# Fitting a three-helix minibinder to the HicA toxin

The target is HicA, the toxin of a bacterial toxin-antitoxin pair, here from Sporomusa termitida; the sequence may be one domain of it. The binder is a 75-residue minibinder.

Target, HicA: MPIRFDHGDVRRLLKHFGFQRMGKESFSYIGQTFGVNRTVKFDYPSDRTQLKVGTAGAIAKSLGFKDQQEMKDYIHKNL

Starting binder: SREAMRALREGRRELRREYERAARRARGEGEIEQLIEQAMQLAEITREVLEEGDEEKARKATDHMRRMMEELERQ

The two are predicted to dock like this:
């Protein structure tokens, strides 16, 4: 059974890559994945909130993954 | 310092203008256009950080904007 994404997964992934949150009320993070500097928008009300499929896909692309499946595989392998 | 913060504000404005020009050139190039939109979002957040007076974060955000532009220029 595939593991679902929650907001905690993304938070831990951003920490893994060393992303830094900008501003007090911004949902933006800056960092680098795969040698490319990126800015990622991620609003998370709690770690246990499940990500919607469209949101997970958008986050995956912003981080340089081809899709949310590649992001999930990366999390399973490296976290 | 006040001088460093003034320089960071000016740098952010200049970088935002560079991104606006790049966005016009990249119209219709989806992946590049998305990266530019990310950079322009960062430009607005950098203004917020400057208003908070956080020199270190403002420097990091501005450096990040510069690096993103350099990467786009190599494409």
């Amino acid at each position: 059974m595939p593991i679902r994404f929650d907001h905690g997964d993304v938070r831990r992934l951003l920490k893994h890559f060393g992303f830094q949150r900008m501003g007090k009320e911004s949902f933006s993070y800056i960092g680098q994945t795969f040698g490319v500097n990126r800015t990622v928008k991620f609003d998370y009300p709690s770690d246990r909130t499940q990500l919607k499929v469209g949101t997970a896909g958008a986050i995956a692309k912003s981080l340089g993954f081809k899709d949310q499946q590649e992001m999930k595989d990366y999390i399973h392998k490296n976290l | 310092s006040r001088e460093a913060m003034r320089a960071l504000r000016e740098g952010r404005r200049e970088l935002r203008r560079e991104y606006e020009r790049a966005a016009r050139r990249a119209r219709g190039e989806g992946e590049i256009e998305q990266l530019i939109e990310q950079a322009m979002q960062l430009a607005e957040i950098t203004r917020e950080v400057l208003e908070e007076g956080d020199e270190e974060k403002a420097r990091k955000a501005t450096d990040h904007m510069r690096r993103m532009m350099e990467e786009l220029e190599r494409q």

The site on the target combines a loop (Q20 to K24, plus S26), strand residues (S28, I30, G31 and V36 to K41) and a small helical patch (K61, S62). Two binder helices cover it. Helix 2 runs past T39, I30, M22 and K24, while helix 3 lies near M22, I30, R38 and N37.

Structures and outcomes alike are computed, not measured: a model predicts each complex, and its scoring of the interface decides whether binding looks better or worse. Every round starts from the template, the design currently ranked highest, and a mutation stays only if it raises that ranking.

## Helix 3 beside N37

Round 1: what does E71I do, near the end of helix 3?

Prediction: E71I is predicted to impair binding, so the template stays as it is. In the template, E71 lies against the target's N37 and hydrogen-bonds to both its side chain and its backbone. I71 has no reliable modelled placement. The likely reason is that isoleucine's side chain cannot form hydrogen bonds.

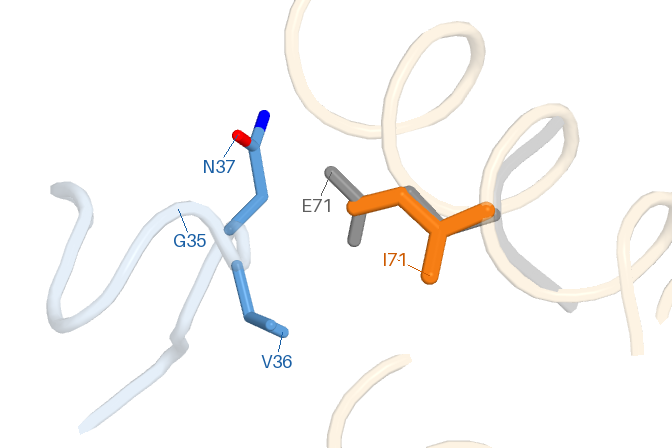
E71I, with the old side chain in gray, the new one in orange and the target's G35, V36 and N37 in blue. Throughout, dashed lines are the polar contacts of just the one model drawn; the text goes by what most predictions agree on, which may be fewer bonds.

Round 2: one turn back on helix 3, what does M68I do?

Prediction: computed binding goes down, and M68 is kept. Methionine rests against the target's N37, while the model gives no dependable position for I68. Both side chains are hydrophobic, so shape may be what counts: isoleucine is shorter and branched, and may reach N37 less well.

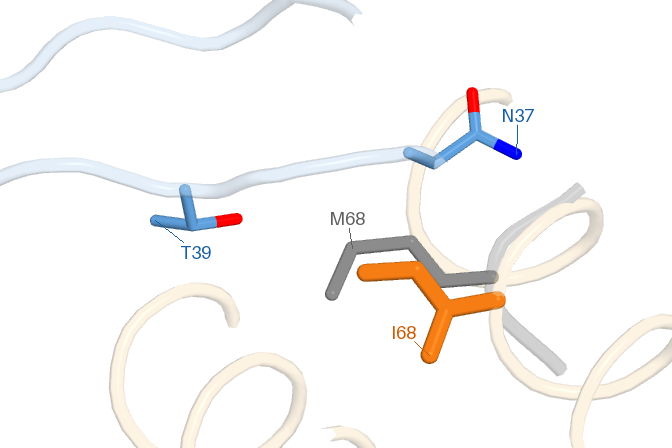
M68I on helix 3, with the target's N37 and T39.

## Around T39, K24 and Q20

Round 3: what happens when Q38S + E52W on helix 2 join R67S on helix 3?

Prediction: the trio is predicted to bind much more weakly, and none of it is carried forward. In the template, Q38 touches T39 and hydrogen-bonds to its backbone, E52 does the same at K24, and R67 leans on N37. No replacement has a trustworthy modelled contact. Two of the new side chains are much smaller and one is much bulkier, which may upset the fit, but the round cannot say which matters most.

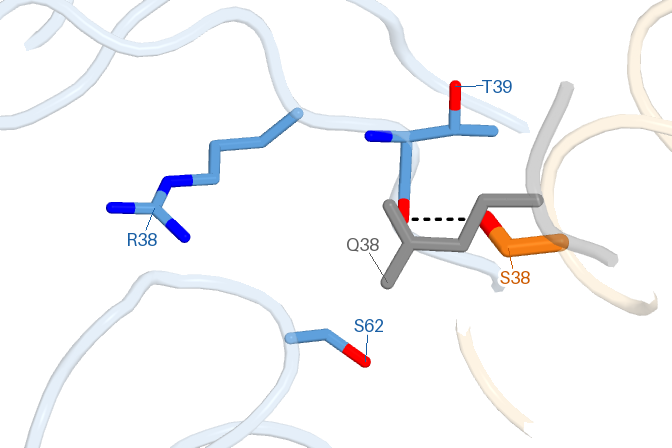
Q38S on helix 2, with the target's R38, T39 and S62.

Round 4: what does K60E + R67K + M68F do along helix 3?

Prediction: together these mutations are predicted to impair binding, and the template holds. K60 only grazes the target's Q20 and I30, while R67 and M68 both rest on N37. The new side chains cannot be placed with confidence. K60E reverses a charge and M68F adds an aromatic ring, but the blame cannot be divided among the three.

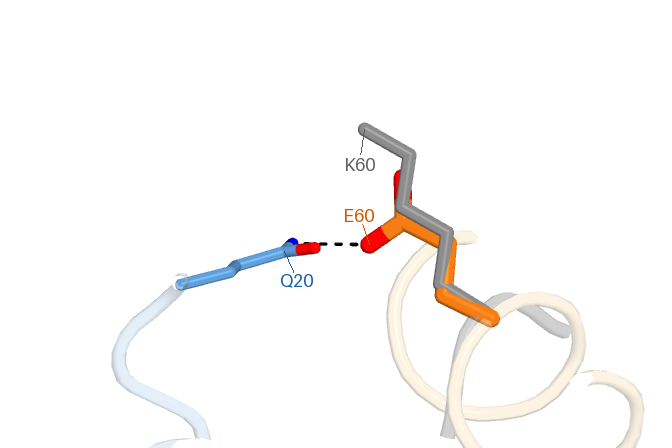
K60E on helix 3, with the target's Q20.

Round 5: what does Q38A do by itself?

Prediction: Q38A is predicted to bind more weakly, so glutamine remains. This round isolates position 38. Q38 holds the backbone of the target's T39 through a hydrogen bond and also packs against that residue; A38 has no dependable modelled contact. Alanine is short and its side chain cannot hydrogen-bond, which probably accounts for the loss.

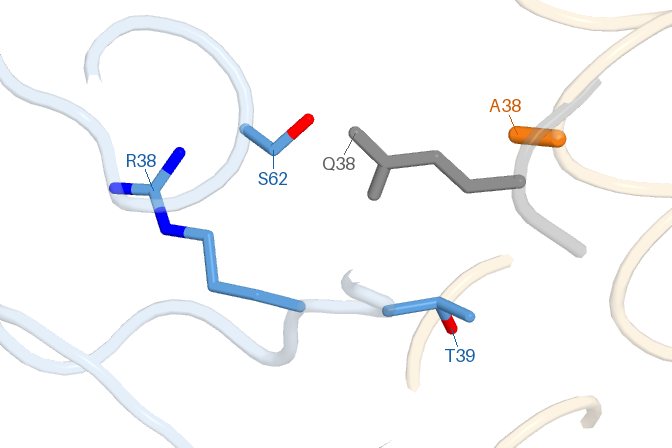
Q38A on helix 2, with the target's R38, T39 and S62.

## Helix 2 beside M22

Round 6: what does I45V do, in the middle of helix 2?

Prediction: I45V is predicted to improve binding and joins the template. I45 touches the target's M22, S26 and S28; V45 keeps the first two and gives up S28. Nearby, the binder's Q41 now hydrogen-bonds to S28, L42 reaches T39 and M68 reaches R38. The smaller valine may let these neighbors settle closer, though that is an inference.

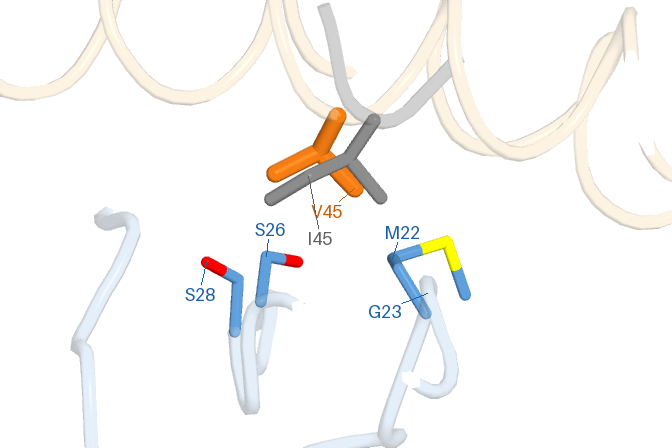
I45V on helix 2, with the target's M22, G23, S26 and S28.

Round 7: what does I32V do, near the start of helix 2?

Prediction: computed binding stays about the same, and the mutation is not kept. Neither I32 nor V32 has a lasting contact with the target. Trimming one hydrophobic side chain to a similar one, away from the interface, would be expected to change little.

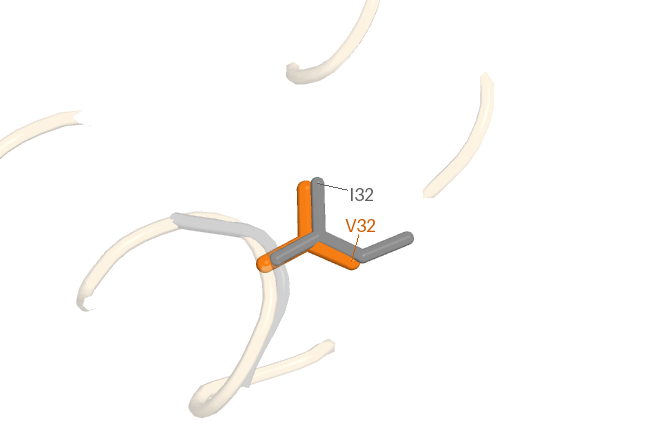
I32V on helix 2, where no target residue is close enough to be drawn.

Round 8: what does R66Q do on helix 3?

Prediction: R66Q is predicted to leave binding roughly level, so R66 stays. Neither side chain makes a steady contact with the target. Removing this positive charge seems to matter little, perhaps because it sits away from the site.

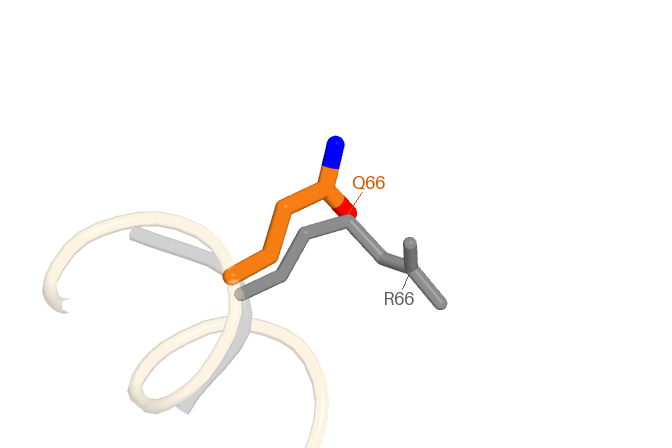
R66Q on helix 3, where no target residue is close enough to be drawn.

## From N37 across to K61

Round 9: what does M68S do, back on helix 3?

Prediction: M68S is predicted to impair binding, and methionine stays. M68 covers the target's N37 and R38; S68 merely brushes N37. Elsewhere, Q41 picks up T39, but Q34 loses K61, L42 loses I30, and K57 loses its hydrogen bond to the backbone of R21. Serine is small and polar, so it probably cannot replace methionine's long hydrophobic surface.

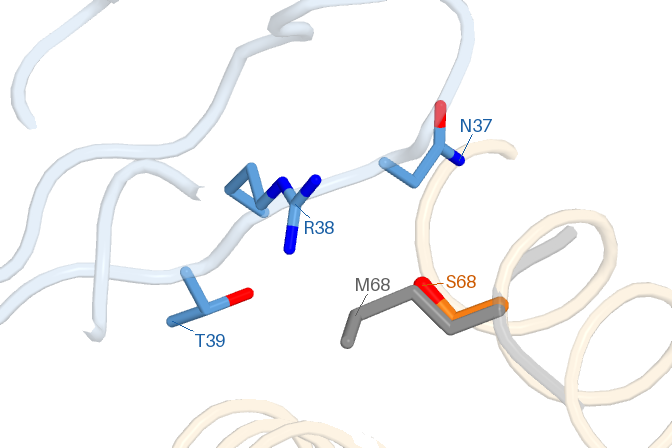
M68S on helix 3, with the target's N37, R38 and T39.

Round 10: what does Q34Y + Q38N + V45I do along helix 2?

Prediction: the combination is predicted to bind much more weakly, and the template is unchanged. Before it, Q34 rests on the target's K61, Q38 hydrogen-bonds to the backbones of T39 and S62, and V45 covers M22 and S26. Afterward, none of the three has a trustworthy placement. Asparagine is shorter than glutamine and may not reach as far, but the effects of the three cannot be separated.

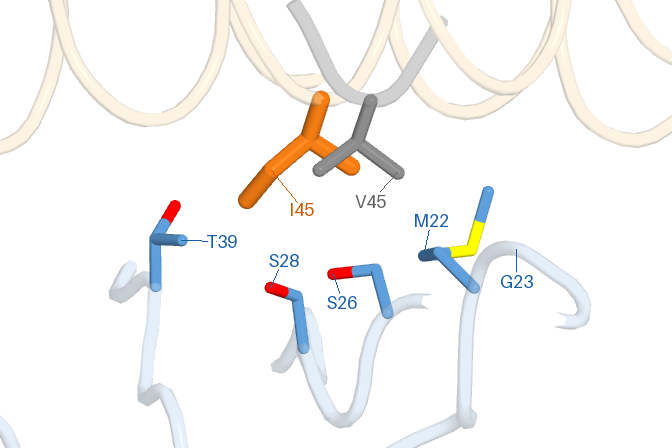
V45I on helix 2, with the target's M22, G23, S26, S28 and T39.

## Helix 2 along T39, K41 and K24

Round 11: what does R47E do on helix 2?

Prediction: computed binding goes up, and E47 enters the template. Position 47 has no steady target contact before or after. Around it, Q41 gains contact with the target's K41, while K57 loses its hydrogen bond to the backbone of R21 and M68 loses R38. The contacts alone do not explain the gain. One possibility is charge at a distance, since the target's site carries several lysines and arginines.

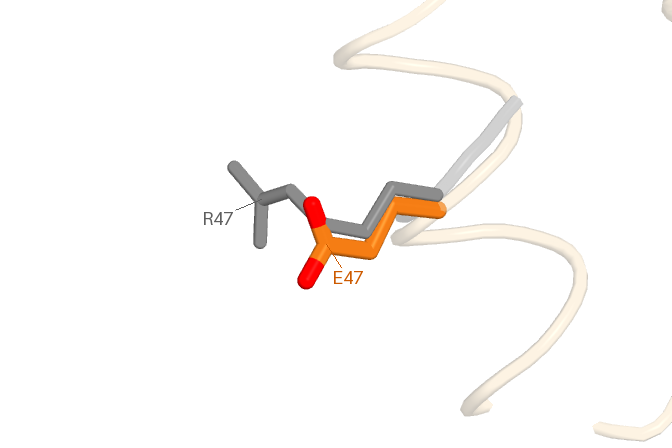
R47E on helix 2, where no target residue is close enough to be drawn.

Round 12: what does E20R on helix 1 do alongside Q41L + L42M on helix 2?

Prediction: the set is predicted to bind more tightly, and all three mutations are carried forward. Position 20 touches nothing on the target in either version. Q41 rests on the target's K41, and L41 extends that contact to T39 and V40. M42 keeps T39 but loses I30. Nearby, E48 reaches G23 and the backbone of S26, and K60 hydrogen-bonds to Q20; L35 loses V36, Q38 loses the backbone of S62, and V45 loses S28. Leucine's hydrophobic side chain may suit position 41, but the credit belongs to the set.

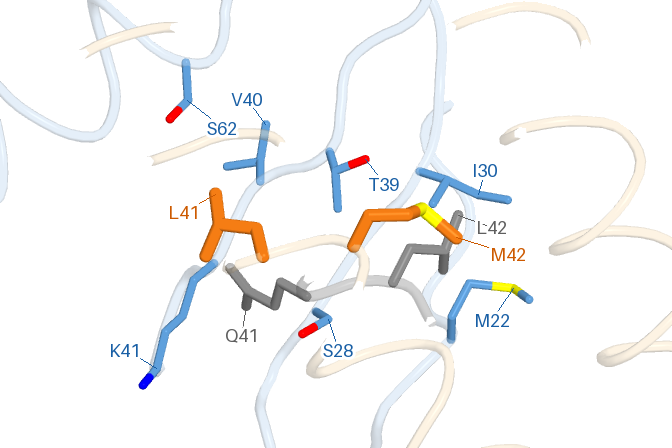
Q41L and L42M on helix 2, with the target's M22, S28, I30, T39, V40, K41 and S62.

Round 13: what does E52Q do, near the end of helix 2?

Prediction: E52Q is predicted to improve binding and becomes part of the template. E52 has only a marginal contact with the target's K24, whereas Q52 packs against K24 and hydrogen-bonds to the backbone of M22. M42 regains I30, and E48 now hydrogen-bonds to S28 and forms a salt bridge with K41. In exchange, L41 loses V40 and K41, and E48 loses G23. Glutamine is about as long as glutamate and still hydrogen-bonds, so a charge may simply not be needed here.

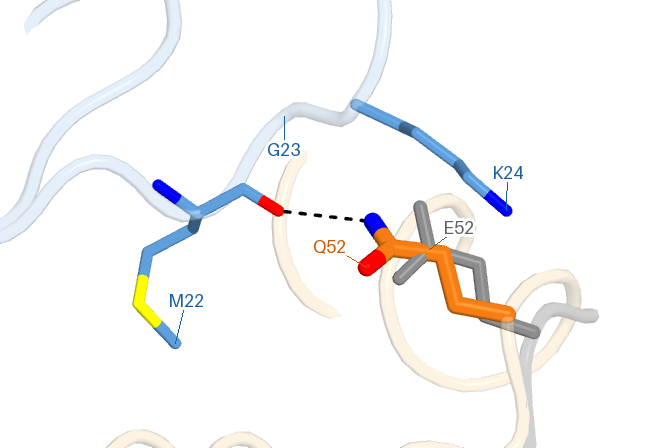
E52Q on helix 2, with the target's M22, G23 and K24.

## Helix 3 and the M22 loop

Round 14: what does E71Q do, where helix 3 meets N37?

Prediction: binding is predicted to hold about level, and E71 is retained. Q71 still covers the target's V36 and N37 and still hydrogen-bonds to the backbone of N37. It loses the bond to N37's side chain, while the binder's H64 gains one there. With E71I in mind, hydrogen bonding appears to matter more at this position than negative charge.

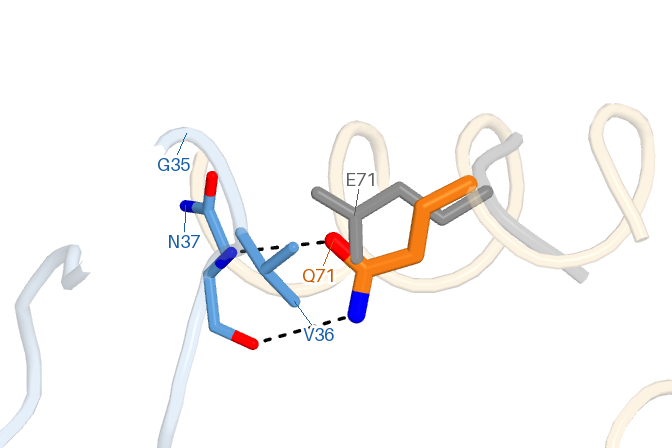
E71Q on helix 3, with the target's G35, V36 and N37.

Round 15: what does V49W do on helix 2?

Prediction: V49W is predicted to bind far more weakly, so V49 remains. The valine sits against the target's M22. With tryptophan the whole modelled pose changes, and W49 lands instead on D43, Y44 and P45, with a hydrogen bond to the backbone of D43. The ring system is probably too large for the space beside M22.

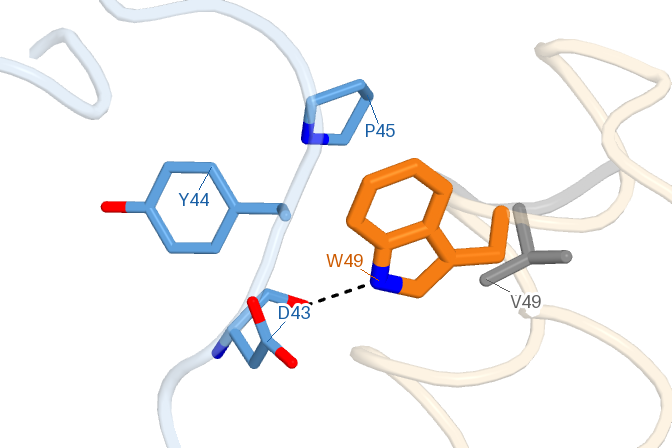
V49W, with the old binder laid onto the new pose and the target's D43, Y44 and P45.

Round 16: what does H64L do, midway along helix 3?

Prediction: computed binding goes down sharply, and the histidine stays. H64 touches the target's I30, G31, N37 and R38, and hydrogen-bonds to T39 and to the backbone of R38. L64 has no reliable placement. Leucine can fill space but cannot hydrogen-bond through its side chain, a likely reason for the drop.

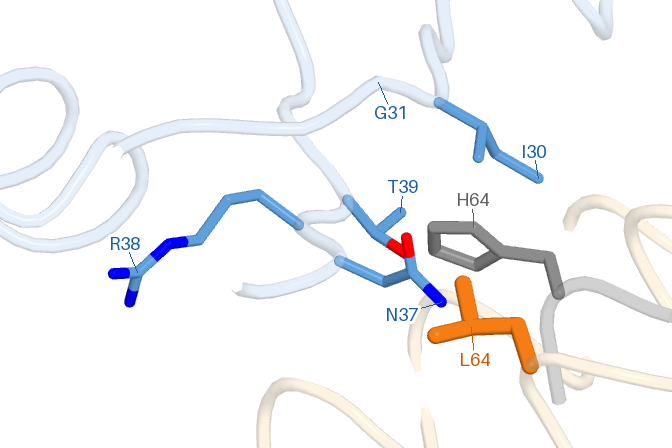
H64L on helix 3, with the target's I30, G31, N37, R38 and T39.

Round 17: what does A61Y do on helix 3?

Prediction: A61Y is predicted to impair binding severely, and alanine is kept. A61 comes only just within reach of the target's M22 and I30, and Y61 cannot be placed with confidence. A large aromatic side chain probably does not fit where the helix runs this close to the target.

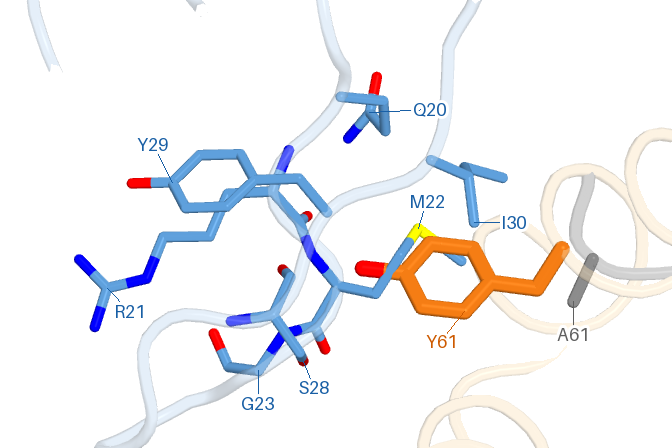
A61Y, laid onto the earlier design's pose, with the target's Q20, R21, M22, G23, S28, Y29 and I30.

Round 18: what does M68Q do on helix 3?

Prediction: M68Q is predicted to bind much more weakly, and M68 stays. The contacts suggest otherwise: M68 has only light contact with the target's N37 and T39 here, while Q68 packs on N37 and hydrogen-bonds to T39, and V45 regains S28. They do not explain the result. Glutamine is polar and methionine is not, which may be part of it.

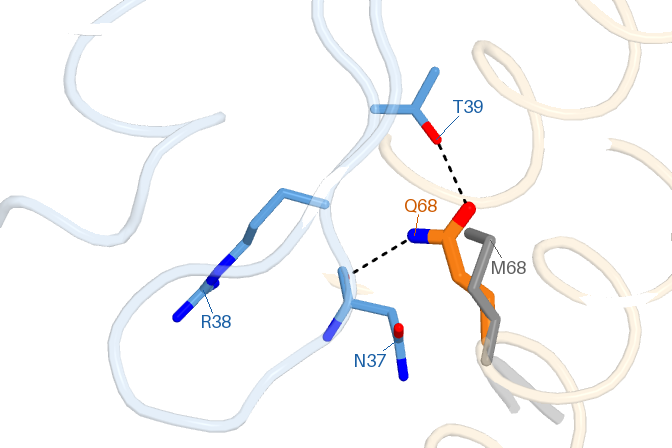
M68Q on helix 3, with the target's N37, R38 and T39.

## The design that remains

The highest-ranked design is the template set in round 13. It carries E20R, Q41L, L42M, I45V, R47E and E52Q, and is predicted to bind far better than the start.

Final binder: SREAMRALREGRRELRREYRRAARRARGEGEIEQLIEQAMLMAEVTEEVLEQGDEEKARKATDHMRRMMEELERQ

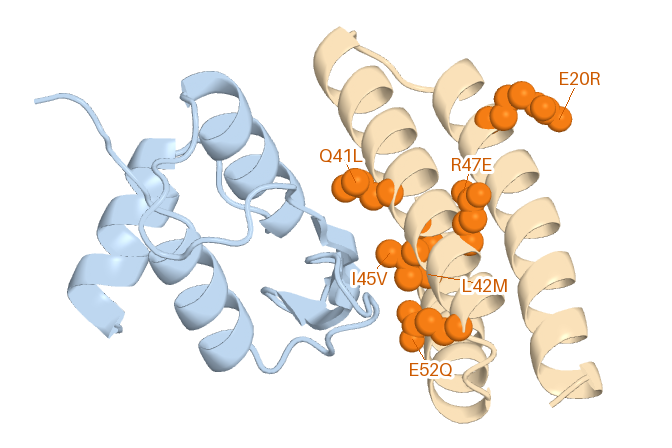
The whole final complex, with the target in pale blue, the binder in pale orange and the side chains that differ from the start as orange spheres.

## What this target wants from a binder

The predictions favor a binder that reads the strand from N37 to T39 with side chains able to hydrogen-bond. Q38 suits the backbone of T39: alanine alone is worse there, and serine and asparagine appear only in combinations that fail. H64 serves R38 and T39, and leucine does not replace it. Position 71 wants a hydrogen-bonding side chain at N37, with glutamate and glutamine about equal and isoleucine worse.

Position 68 favors methionine. Isoleucine, serine and glutamine are all predicted to be worse, and phenylalanine fares poorly in a combination.

Near M22, the predictions favor small side chains on the binder: valine at 45, valine at 49 and alanine at 61. Tryptophan at 49 and tyrosine at 61 are the bulky choices to avoid. At 52, glutamine is preferred over glutamate, and tryptophan appears only in a failed combination.

Along T39 and I30, leucine at 41 and methionine at 42 look favorable, though they were tested only together and with E20R. Negative charge on helix 2 also seems welcome: E44 and E48 form modelled salt bridges with the target's K41, and E47 helps without touching the target. Changes at 32 and 66, away from the interface, are predicted to matter little.